User: The target is thymidylate kinase from Candidatus Jettenia.

Target sequence: MARQSLFICFIGIDGSGKSSQAQLLQKHLNASGIAAVYTWSRWEPYLLKPFIRRFKGLRTTPEAMASNIPNLQKKKRRLLRNPIVLWLWLNIALFDYYFQAKRRVFGLMNKNTIVICDRYLFDFMVDQAVNMGKKAEGLKHIFRLVLTRLFPLPDLLFILDVEPEKGYQRKQDGTRLEYLMERHELYRYYRHLPNATLIDANNSFDMVAHQITKRTMTFLKEQGIING

Starting minibinder: MDITIKEIFLFFFFLIVEFYFYFKYNKYPDDKEYDLFIEVYDYLKNIENFNISQIKFFFRLFLKIAKDDNDDKYRKEIKDYLKQ

Predicted complex (target, then binder):
């Protein structure tokens, strides 16, 4: 069955250039007469927002907040050690995210438009694996859930791989280096997917953009969307 | 905001199936089992009405698949049902 829409996904740690590269690819495709739309699809808890805010939002002094950040992470991991609590959390979170992804991603899919998605299911899975205190096994566990398997998979997956230290310096938005380090190897795990391209984002912006454009155009030729 | 009542019911149904796999039988579904889950999901989503007998039929067979390592006949039973 011919696919009605093409779906390209960009993932990687903060500071890897995902958003800039995704928007540039959209611009290049549109300039070439190929309809493409950009969308951003990080899970933003809607159904769980009051609960998560109460769990995270300790209304205390700045000093107390700083001392409670490590304790909050320990509380998450302790609670998620219970297999039933973990299973329930993952399914509720996936349901919430599926609702959002249906609006932000699936709803944009049509026969004549390439959807370029900045963050997706893979980022959700990395975040949850870190919350579980697990690595690749956490990703495998989440991927096996039925609701995870209902998410459409991208036709192309670009993994922008940057050294955490360099990503940290590029962003300087208050994100801790340890946060980036925890996630870096998990994003690299996705390189084993058949539709994935691991891109060295330590290279210059223009070199990375060229590689992305080249891979995308090759794929579009293979799909018969453009002529050689 | 396009989630239908049928989709919510199917989510709940597969939530229960997953619970039995993970906690009663200590088994992660393999790729064949996930493919089968998606086929049943699509079947139930696409028919106008389904009844309790169909739900019990699928549930019973999914539990037999979860319990029995030699499960090819139960998979075939589901596949044959989906083709009618």
């Amino acid at each position: 069955m011919a696919r009605q829409s093409l779906f390209i996904c960009f993932i990687g740690i903060d500071g890897s250039g995902k958003s800039s590269q995704a928007q540039l690819l959209q611009k290049h495709l549109n300039a070439s007469g190929i309809a493409a739309v950009y969308t951003w699809s990080r899970w933003e808890p809607y159904l769980l927002k009051p609960f998560i805010r109460r769990f995270k939002g300790l209304r205390t002094t700045p000093e107390a907040m700083a001392s409670n950040i490590p304790n909050l992470q320990k509380k998450k991991r302790r609670l998620l050690r219970n297999p039933i609590v973990l299973w329930l959390w993952l399914n509720i979170a996936l349901f919430d995210y599926y609702f959002q992804a249906k609006r932000r991603v699936f709803g944009l899919m049509n026969k004549n438009t390439i959807v370029i998605c900045d963050r997706y299911l893979f980022d959700f899975m990395v975040d949850q694996a870190v919350n579980m205190g697990k690595k690749a096994e956490g990703l495998k566990h989440i991927f096996r859930l039925v609701l995870t398997r209902l998410f459409p998979l991208p036709d192309l997956l670009f993994i922008l791989d940057v050294e955490p230290e360099k990503g940290y310096q590029r962003k300087q938005d208050g994100t801790r280096l340890e946060y980036l380090m925890e996630r870096h190897e998990l994003y690299r795990y996705y390189r084993h997917l058949p539709n994935a391209t691991l891109i060295d984002a330590n290279n210059s912006f223009d070199m990375v953009a060229h590689q992305i454009t080249k891979r995308t155009m090759t794929f579009l030729k293979e799909q018969g969307i453009i002529n050689g | 905001m396009d989630i239908t009542i049928k989709e919510i019911f199917l989510f709940f149904f597969f939530l229960i199936v997953e619970f039995y796999f993970y906690f009663k039988y200590n088994k992660y579904p393999d790729d064949k089992e996930y493919d089968l889950f998606i086929e049943v999901y699509d079947y139930l989503k696409n028919i106008e009405n389904f009844n309790i007998s169909q739900i019990k039929f699928f549930f019973r067979l999914f539990l037999k698949i979860a319990k029995d390592d030699n499960d090819d006949k139960y998979r075939k039973e589901i596949k044959d049902y989906l083709k009618q």

Model: All structures and binding effects discussed here are predicted, not measured.

User: Would Phe11Lys in the binder disrupt binding to the target?

Model: Yes, it is predicted to weaken binding. Phe11, in the binder's first helix, lies against the target's Asn91, Phe95 and Leu147. The lysine mutant has no reliable bound position, perhaps because a charge suits this largely nonpolar patch poorly. The parent sequence stays.

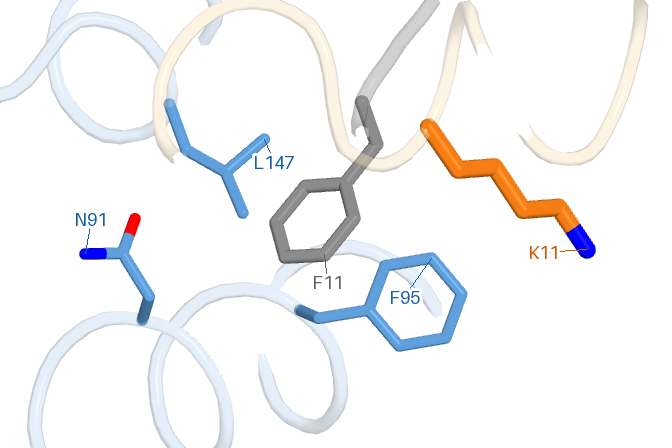
Binder Phe11Lys laid onto the parent's pose, with the old side chain gray, the new one orange, and target Asn91, Phe95 and Leu147 blue. Only one of the repeated predictions is pictured each time, with dashes for its possible hydrogen bonds; the description keeps to bonds found in a majority of the models.

User: Does Tyr22Arg help or hurt?

Model: It helps predicted binding. Tyr22, in the first helix, rests on target Trp87 and Leu145, whereas arginine only grazes these and Arg144. That local change doesn't explain the gain, but contacts appear elsewhere: binder Glu7 hydrogen-bonds to target Tyr98, and binder Ile8 and Phe11 meet target Phe95 and Tyr98, respectively. This mutant becomes the parent sequence.

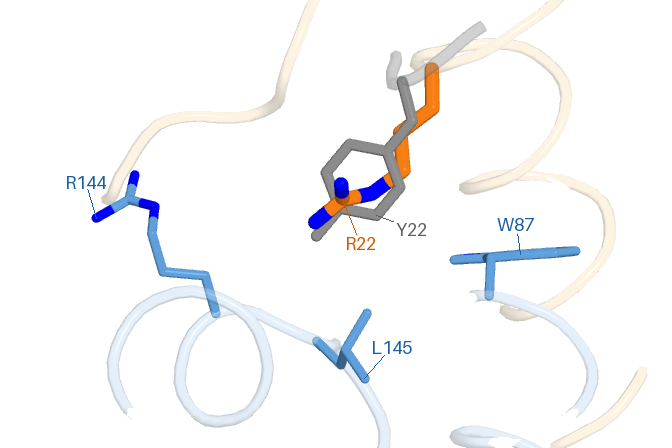
Binder Tyr22Arg beside target Trp87, Arg144 and Leu145.

User: Describe how the Glu18Trp mutant binds compared with the parent sequence.

Model: It is predicted to bind far more weakly. Glu18, in the first helix, sits against target Trp87 and Leu145. With tryptophan, the binder cannot be placed with confidence, so a bulky ring may be a poor replacement for the carboxylate. Glu18 stays.

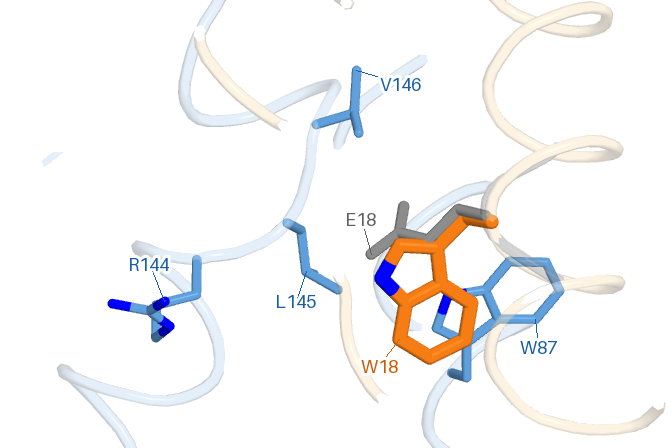
Binder Glu18Trp laid onto the parent's pose, with target Trp87, Arg144, Leu145 and Val146.

User: Would Glu18Ser disrupt binding?

Model: Yes, predicted binding weakens, and no dependable bound arrangement emerges. Serine is small and polar, so excess bulk cannot be the only problem at this position. It may be too short to reach target Trp87 and Leu145 as glutamate does. The substitution is dropped.

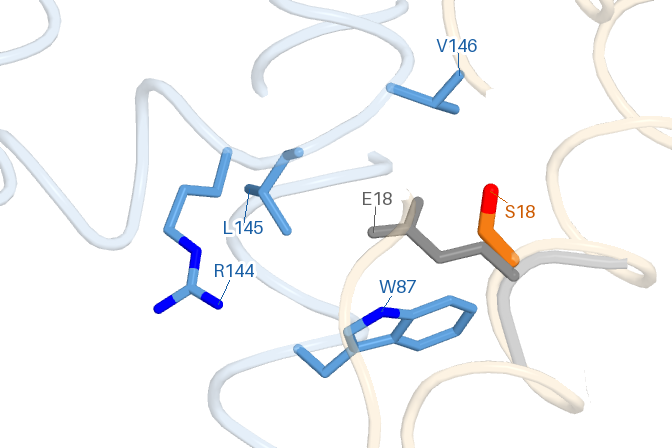
Binder Glu18Ser near target Trp87, Arg144, Leu145 and Val146.

User: Does Phe11Asn help or hurt?

Model: It helps, by the prediction. In the parent sequence, Phe11 touches target Phe95, Tyr98, Phe99, Leu147 and Leu150; asparagine keeps only Phe95 and Leu147. Elsewhere, binder Glu18 gains a hydrogen bond to target Trp87, and binder Glu7 and Leu15 settle against target Tyr98 and Leu147, respectively. Binder Ile8 loses target Phe95, and binder Asp31 loses a salt bridge to target Arg144. A smaller side chain without lysine's charge may let the helix seat better. Asn11 is carried forward.

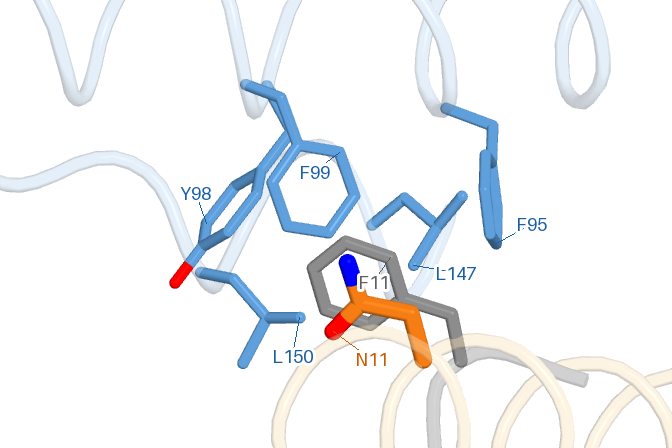
Binder Phe11Asn among target Phe95, Tyr98, Phe99, Leu147 and Leu150.

User: How does Glu18Ser compare with this new parent sequence?

Model: It is expected to bind far more weakly. Glu18 now hydrogen-bonds to target Trp87 and the Val146 backbone while lying against Leu145 and Val146. Serine probably cannot span those partners, and the mutant's placement is uncertain. Glu18 is retained.

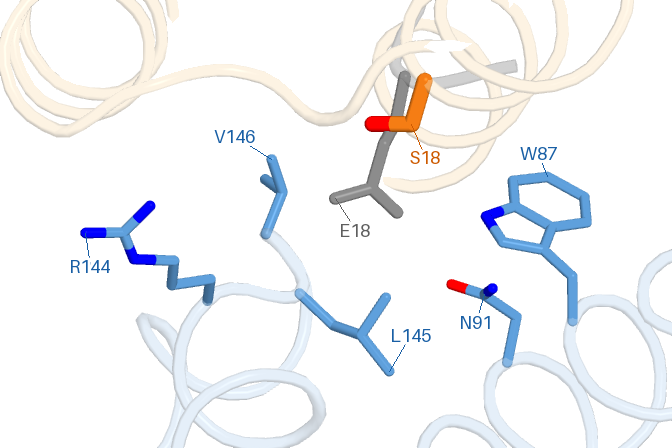
Binder Glu18Ser with target Trp87, Asn91, Arg144, Leu145 and Val146.

User: Would Glu18Asn together with Phe23Thr disrupt binding?

Model: Yes, predicted binding is severely disrupted, with no convincing complex. Asparagine shortens and neutralizes the side chain linking target Trp87 to the Val146 backbone. Threonine removes a first-helix ring that covers target Ile84 and Trp87. Either loss could matter, and neither substitution is kept.

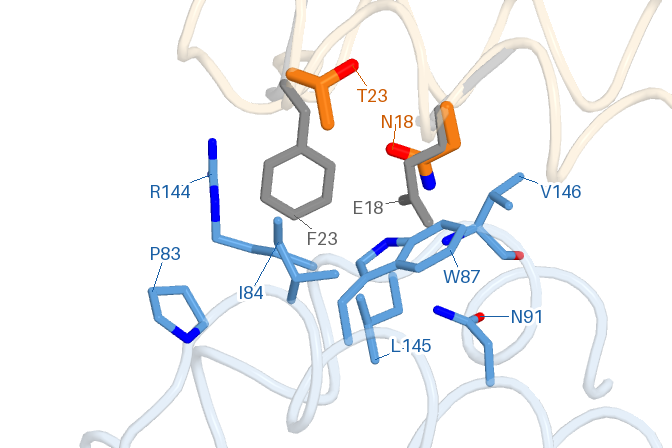
Binder Glu18Asn and Phe23Thr laid onto the parent's pose, with target Pro83, Ile84, Trp87, Asn91, Arg144, Leu145 and Val146.

User: Does Phe14Leu help or hurt?

Model: It helps modelled binding. Phe14, in the first helix, contacts target Val146; leucine keeps that contact and adds Leu150, while binder Ile8 regains target Phe95. A branched aliphatic side chain may fit this hydrophobic surface better than a flat ring. Leu14 joins the parent sequence.

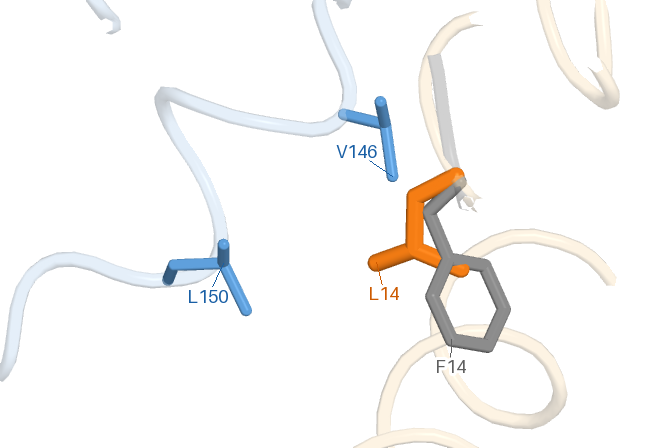
Binder Phe14Leu beside target Val146 and Leu150.

User: Describe how the mutant with Phe12Ile and Tyr34Leu binds compared with the parent sequence.

Model: It is predicted to bind more tightly. First-helix position 12 only brushes target Phe95 with either side chain. In the second helix, Leu34 preserves tyrosine's contacts with target Arg144, Val146 and Arg149 but gives up a hydrogen bond to the Arg144 backbone. Binder Arg22 also loses its packing against target Trp87. These contacts don't explain the gain, and neither substitution can be credited alone. Both are carried forward.

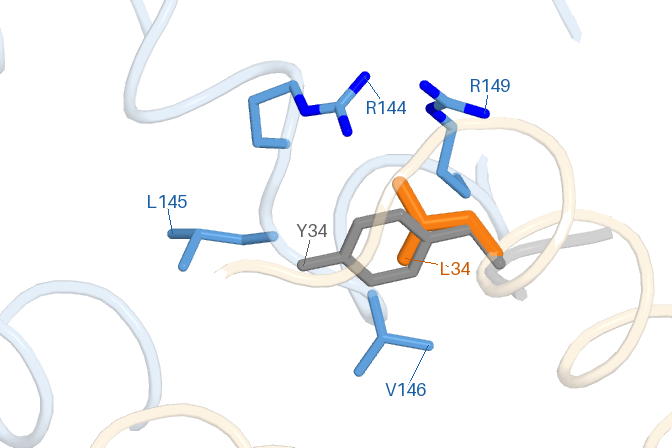
Binder Tyr34Leu with target Arg144, Leu145, Val146 and Arg149.

User: Would Glu18Met with Phe37Met disrupt binding?

Model: Yes, computed binding falls sharply, and the binder finds no trustworthy position. Methionine approximates glutamate's length but cannot reproduce its hydrogen bonds to target Trp87 and the Val146 backbone. Losing second-helix Phe37, which rests on target Val146, may also contribute. The parent sequence is unchanged.

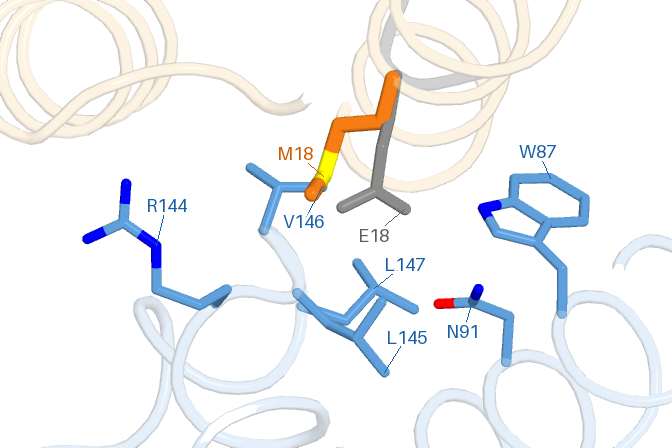
Binder Glu18Met laid onto the parent's pose, with target Trp87, Asn91, Arg144, Leu145, Val146 and Leu147.

User: Does Thr4Val help or hurt?

Model: Neither: predicted binding is about the same. Thr4, early in the first helix, leans on target Phe99, which the similarly sized valine only skims. The hydroxyl seems to matter little, and the parent sequence keeps Thr4.

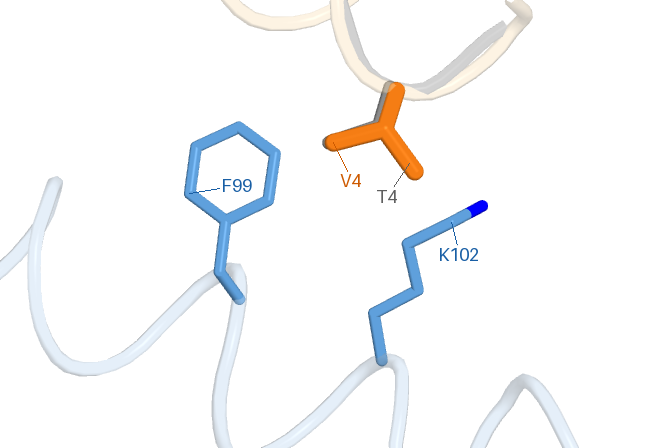
Binder Thr4Val near target Phe99 and Lys102.

User: How does the mutant with Glu7Leu and Leu14Lys compare with the parent sequence?

Model: Its predicted binding is far weaker, with no well-defined complex. First-helix Glu7 hydrogen-bonds to target Tyr98, forms a salt bridge with Lys102 and touches Phe99. Leucine can make neither polar interaction. Lys14 meanwhile puts a charge where leucine meets the target's nonpolar Val146. Both changes are plausibly harmful, and both are discarded.

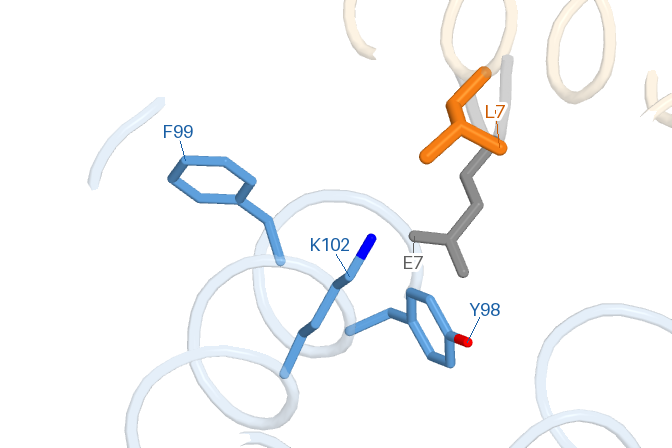
Binder Glu7Leu beside target Tyr98, Phe99 and Lys102.

User: Would Leu14Phe with Arg22Tyr disrupt binding?

Model: Yes, a large loss is predicted, and the bound position becomes uncertain. Leu14 contacts target Val146, while Arg22 only grazes target Trp87, His141 and Leu145. Both substitutions restore starting residues, so the loss agrees with the earlier gains at these positions, though their shares cannot be separated. Leu14 and Arg22 stay.

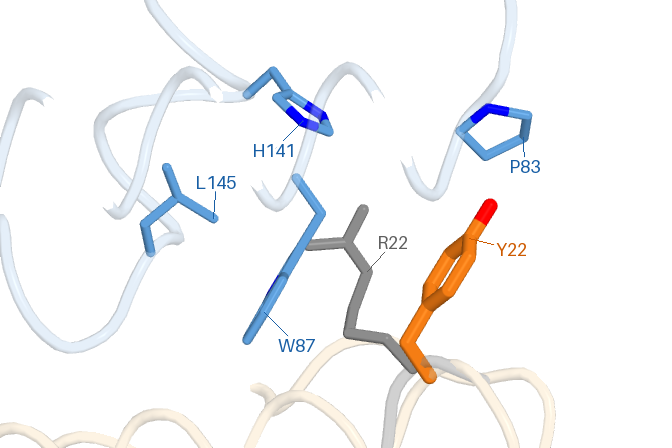
Binder Arg22Tyr laid onto the parent's pose, with target Pro83, Trp87, His141 and Leu145.

User: Does Arg22Met alone help or hurt?

Model: It hurts predicted binding greatly, leaving no reliable placement. Arginine's faint contacts with target Trp87, His141 and Leu145 don't explain so large an effect. Since tyrosine and methionine both fare worse, its charge or polarity may matter. Arg22 remains.

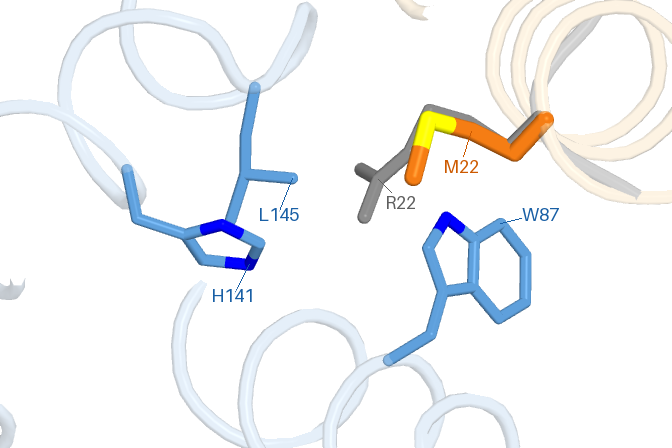
Binder Arg22Met laid onto the parent's pose, with target Trp87, His141 and Leu145.

User: Describe how the mutant with Phe9Ile, Ile38Val and Tyr41Arg binds compared with the parent sequence.

Model: It is expected to bind more tightly. First-helix position 9 has no lasting target contact before or after. In the second helix, Val38 keeps isoleucine's contacts with target Arg149 and Leu150. Arg41 touches target Leu150 as tyrosine does and adds a hydrogen bond to Tyr98, while binder Leu14 also picks up target Leu150. Arginine's long stem and polar tip may suit this mixed surface, but its effect is not isolated. All three enter the parent sequence.

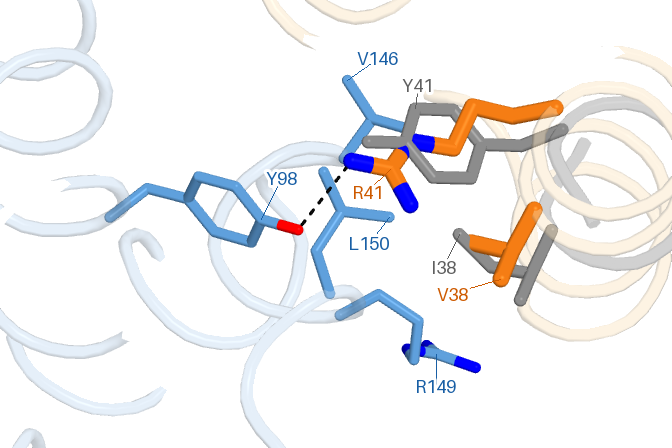
Binder Ile38Val and Tyr41Arg with target Tyr98, Val146, Arg149 and Leu150.

User: Would Glu7His disrupt binding?

Model: Yes, modelled binding is far weaker. Histidine still lies against target Phe99 and Lys102, but the hydrogen bond to Tyr98 and the salt bridge with Lys102 disappear. This suggests that filling the space is not enough and the carboxylate itself matters. Glu7 stays.

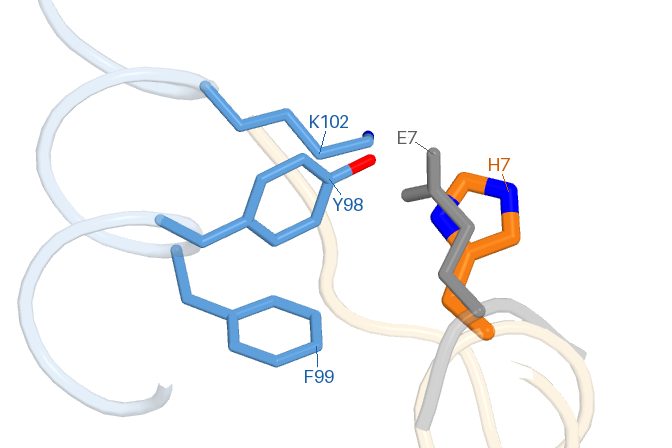
Binder Glu7His beside target Tyr98, Phe99 and Lys102.

User: Does Glu18Arg help or hurt?

Model: It hurts badly in the prediction, which yields no credible bound arrangement. Glu18 here hydrogen-bonds to target Trp87, Asn91 and the Val146 backbone. Arginine replaces hydrogen-bond acceptors with donors and brings positive charge near target Arg144, both likely mismatches. The parent sequence stands.

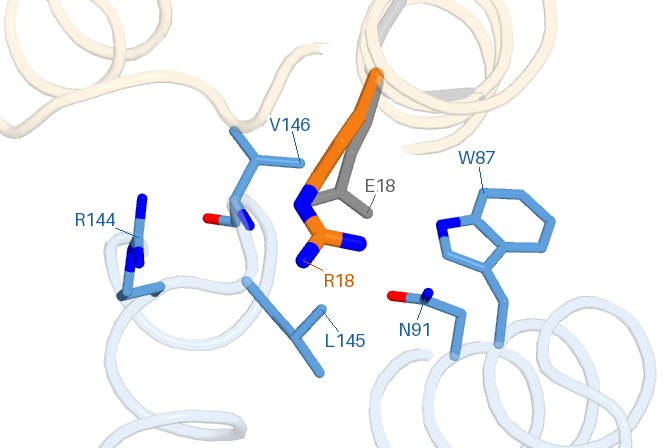
Binder Glu18Arg laid onto the parent's pose, with target Trp87, Asn91, Arg144, Leu145 and Val146.

User: How does the Phe23Trp mutant compare with the parent sequence?

Model: It is predicted to bind about as well. Both aromatic side chains cover target Pro83, Ile84 and Trp87, so the larger ring appears to be tolerated without adding anything. Phe23 is retained.

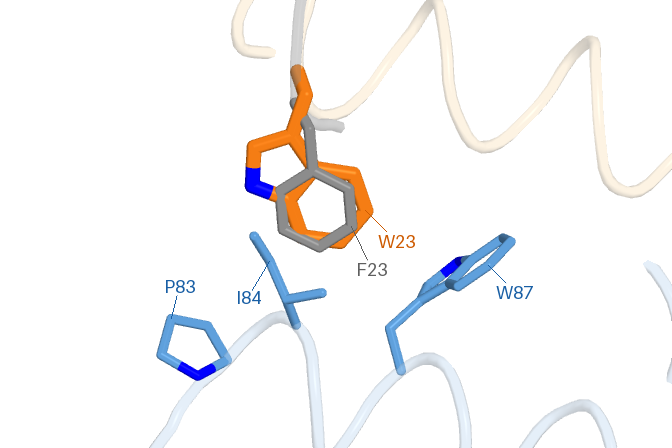
Binder Phe23Trp against target Pro83, Ile84 and Trp87.

User: Which design is best overall, and what does this target want from a binder?

Model: The best carries Phe9Ile, Phe11Asn, Phe12Ile, Phe14Leu, Tyr22Arg, Tyr34Leu, Ile38Val and Tyr41Arg. It is predicted to bind far better than the starting design, with a confidently modelled interface.

Final sequence: MDITIKEIILNIFLLIVEFYFRFKYNKYPDDKELDLFVEVRDYLKNIENFNISQIKFFFRLFLKIAKDDNDDKYRKEIKDYLKQ

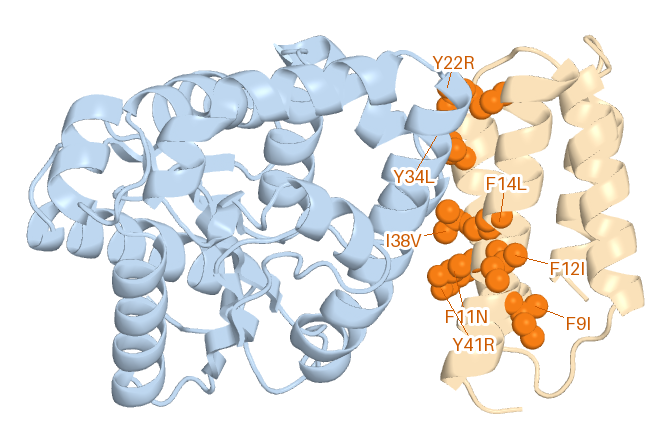
The final complex, with the target pale blue, the binder pale orange and side chains that differ from the start as orange spheres.

The predictions favor two helices covering a largely hydrophobic surface, anchored by two glutamates. Binder Glu7 pairs with target Tyr98 and Lys102, while binder Glu18 links target Trp87, Asn91 and the Val146 backbone. Every mutant replacing either fares worse.

Around these anchors, they favor an aromatic residue at binder position 23 over target Pro83, Ile84 and Trp87, and leucine at 14 against target Val146 and Leu150. Binder Ile8 and Ile12 cover target Phe95, and binder Leu15 and Phe19 meet target Trp87. In the second helix, nonpolar Leu34, Phe37 and Val38 together cover target Val146, Arg149 and Leu150. Binder Asp31 and Asp35 form salt bridges with target Arg149, and binder Arg41 reaches target Tyr98, although no second-helix residue is tested alone.

Finally, the predictions favor small, neutral asparagine at binder position 11 and arginine at 22. They argue against lysine at 11 and possibly 14, against tyrosine or methionine at 22, and against assuming that a large aromatic side chain is better simply because it touches more of the target.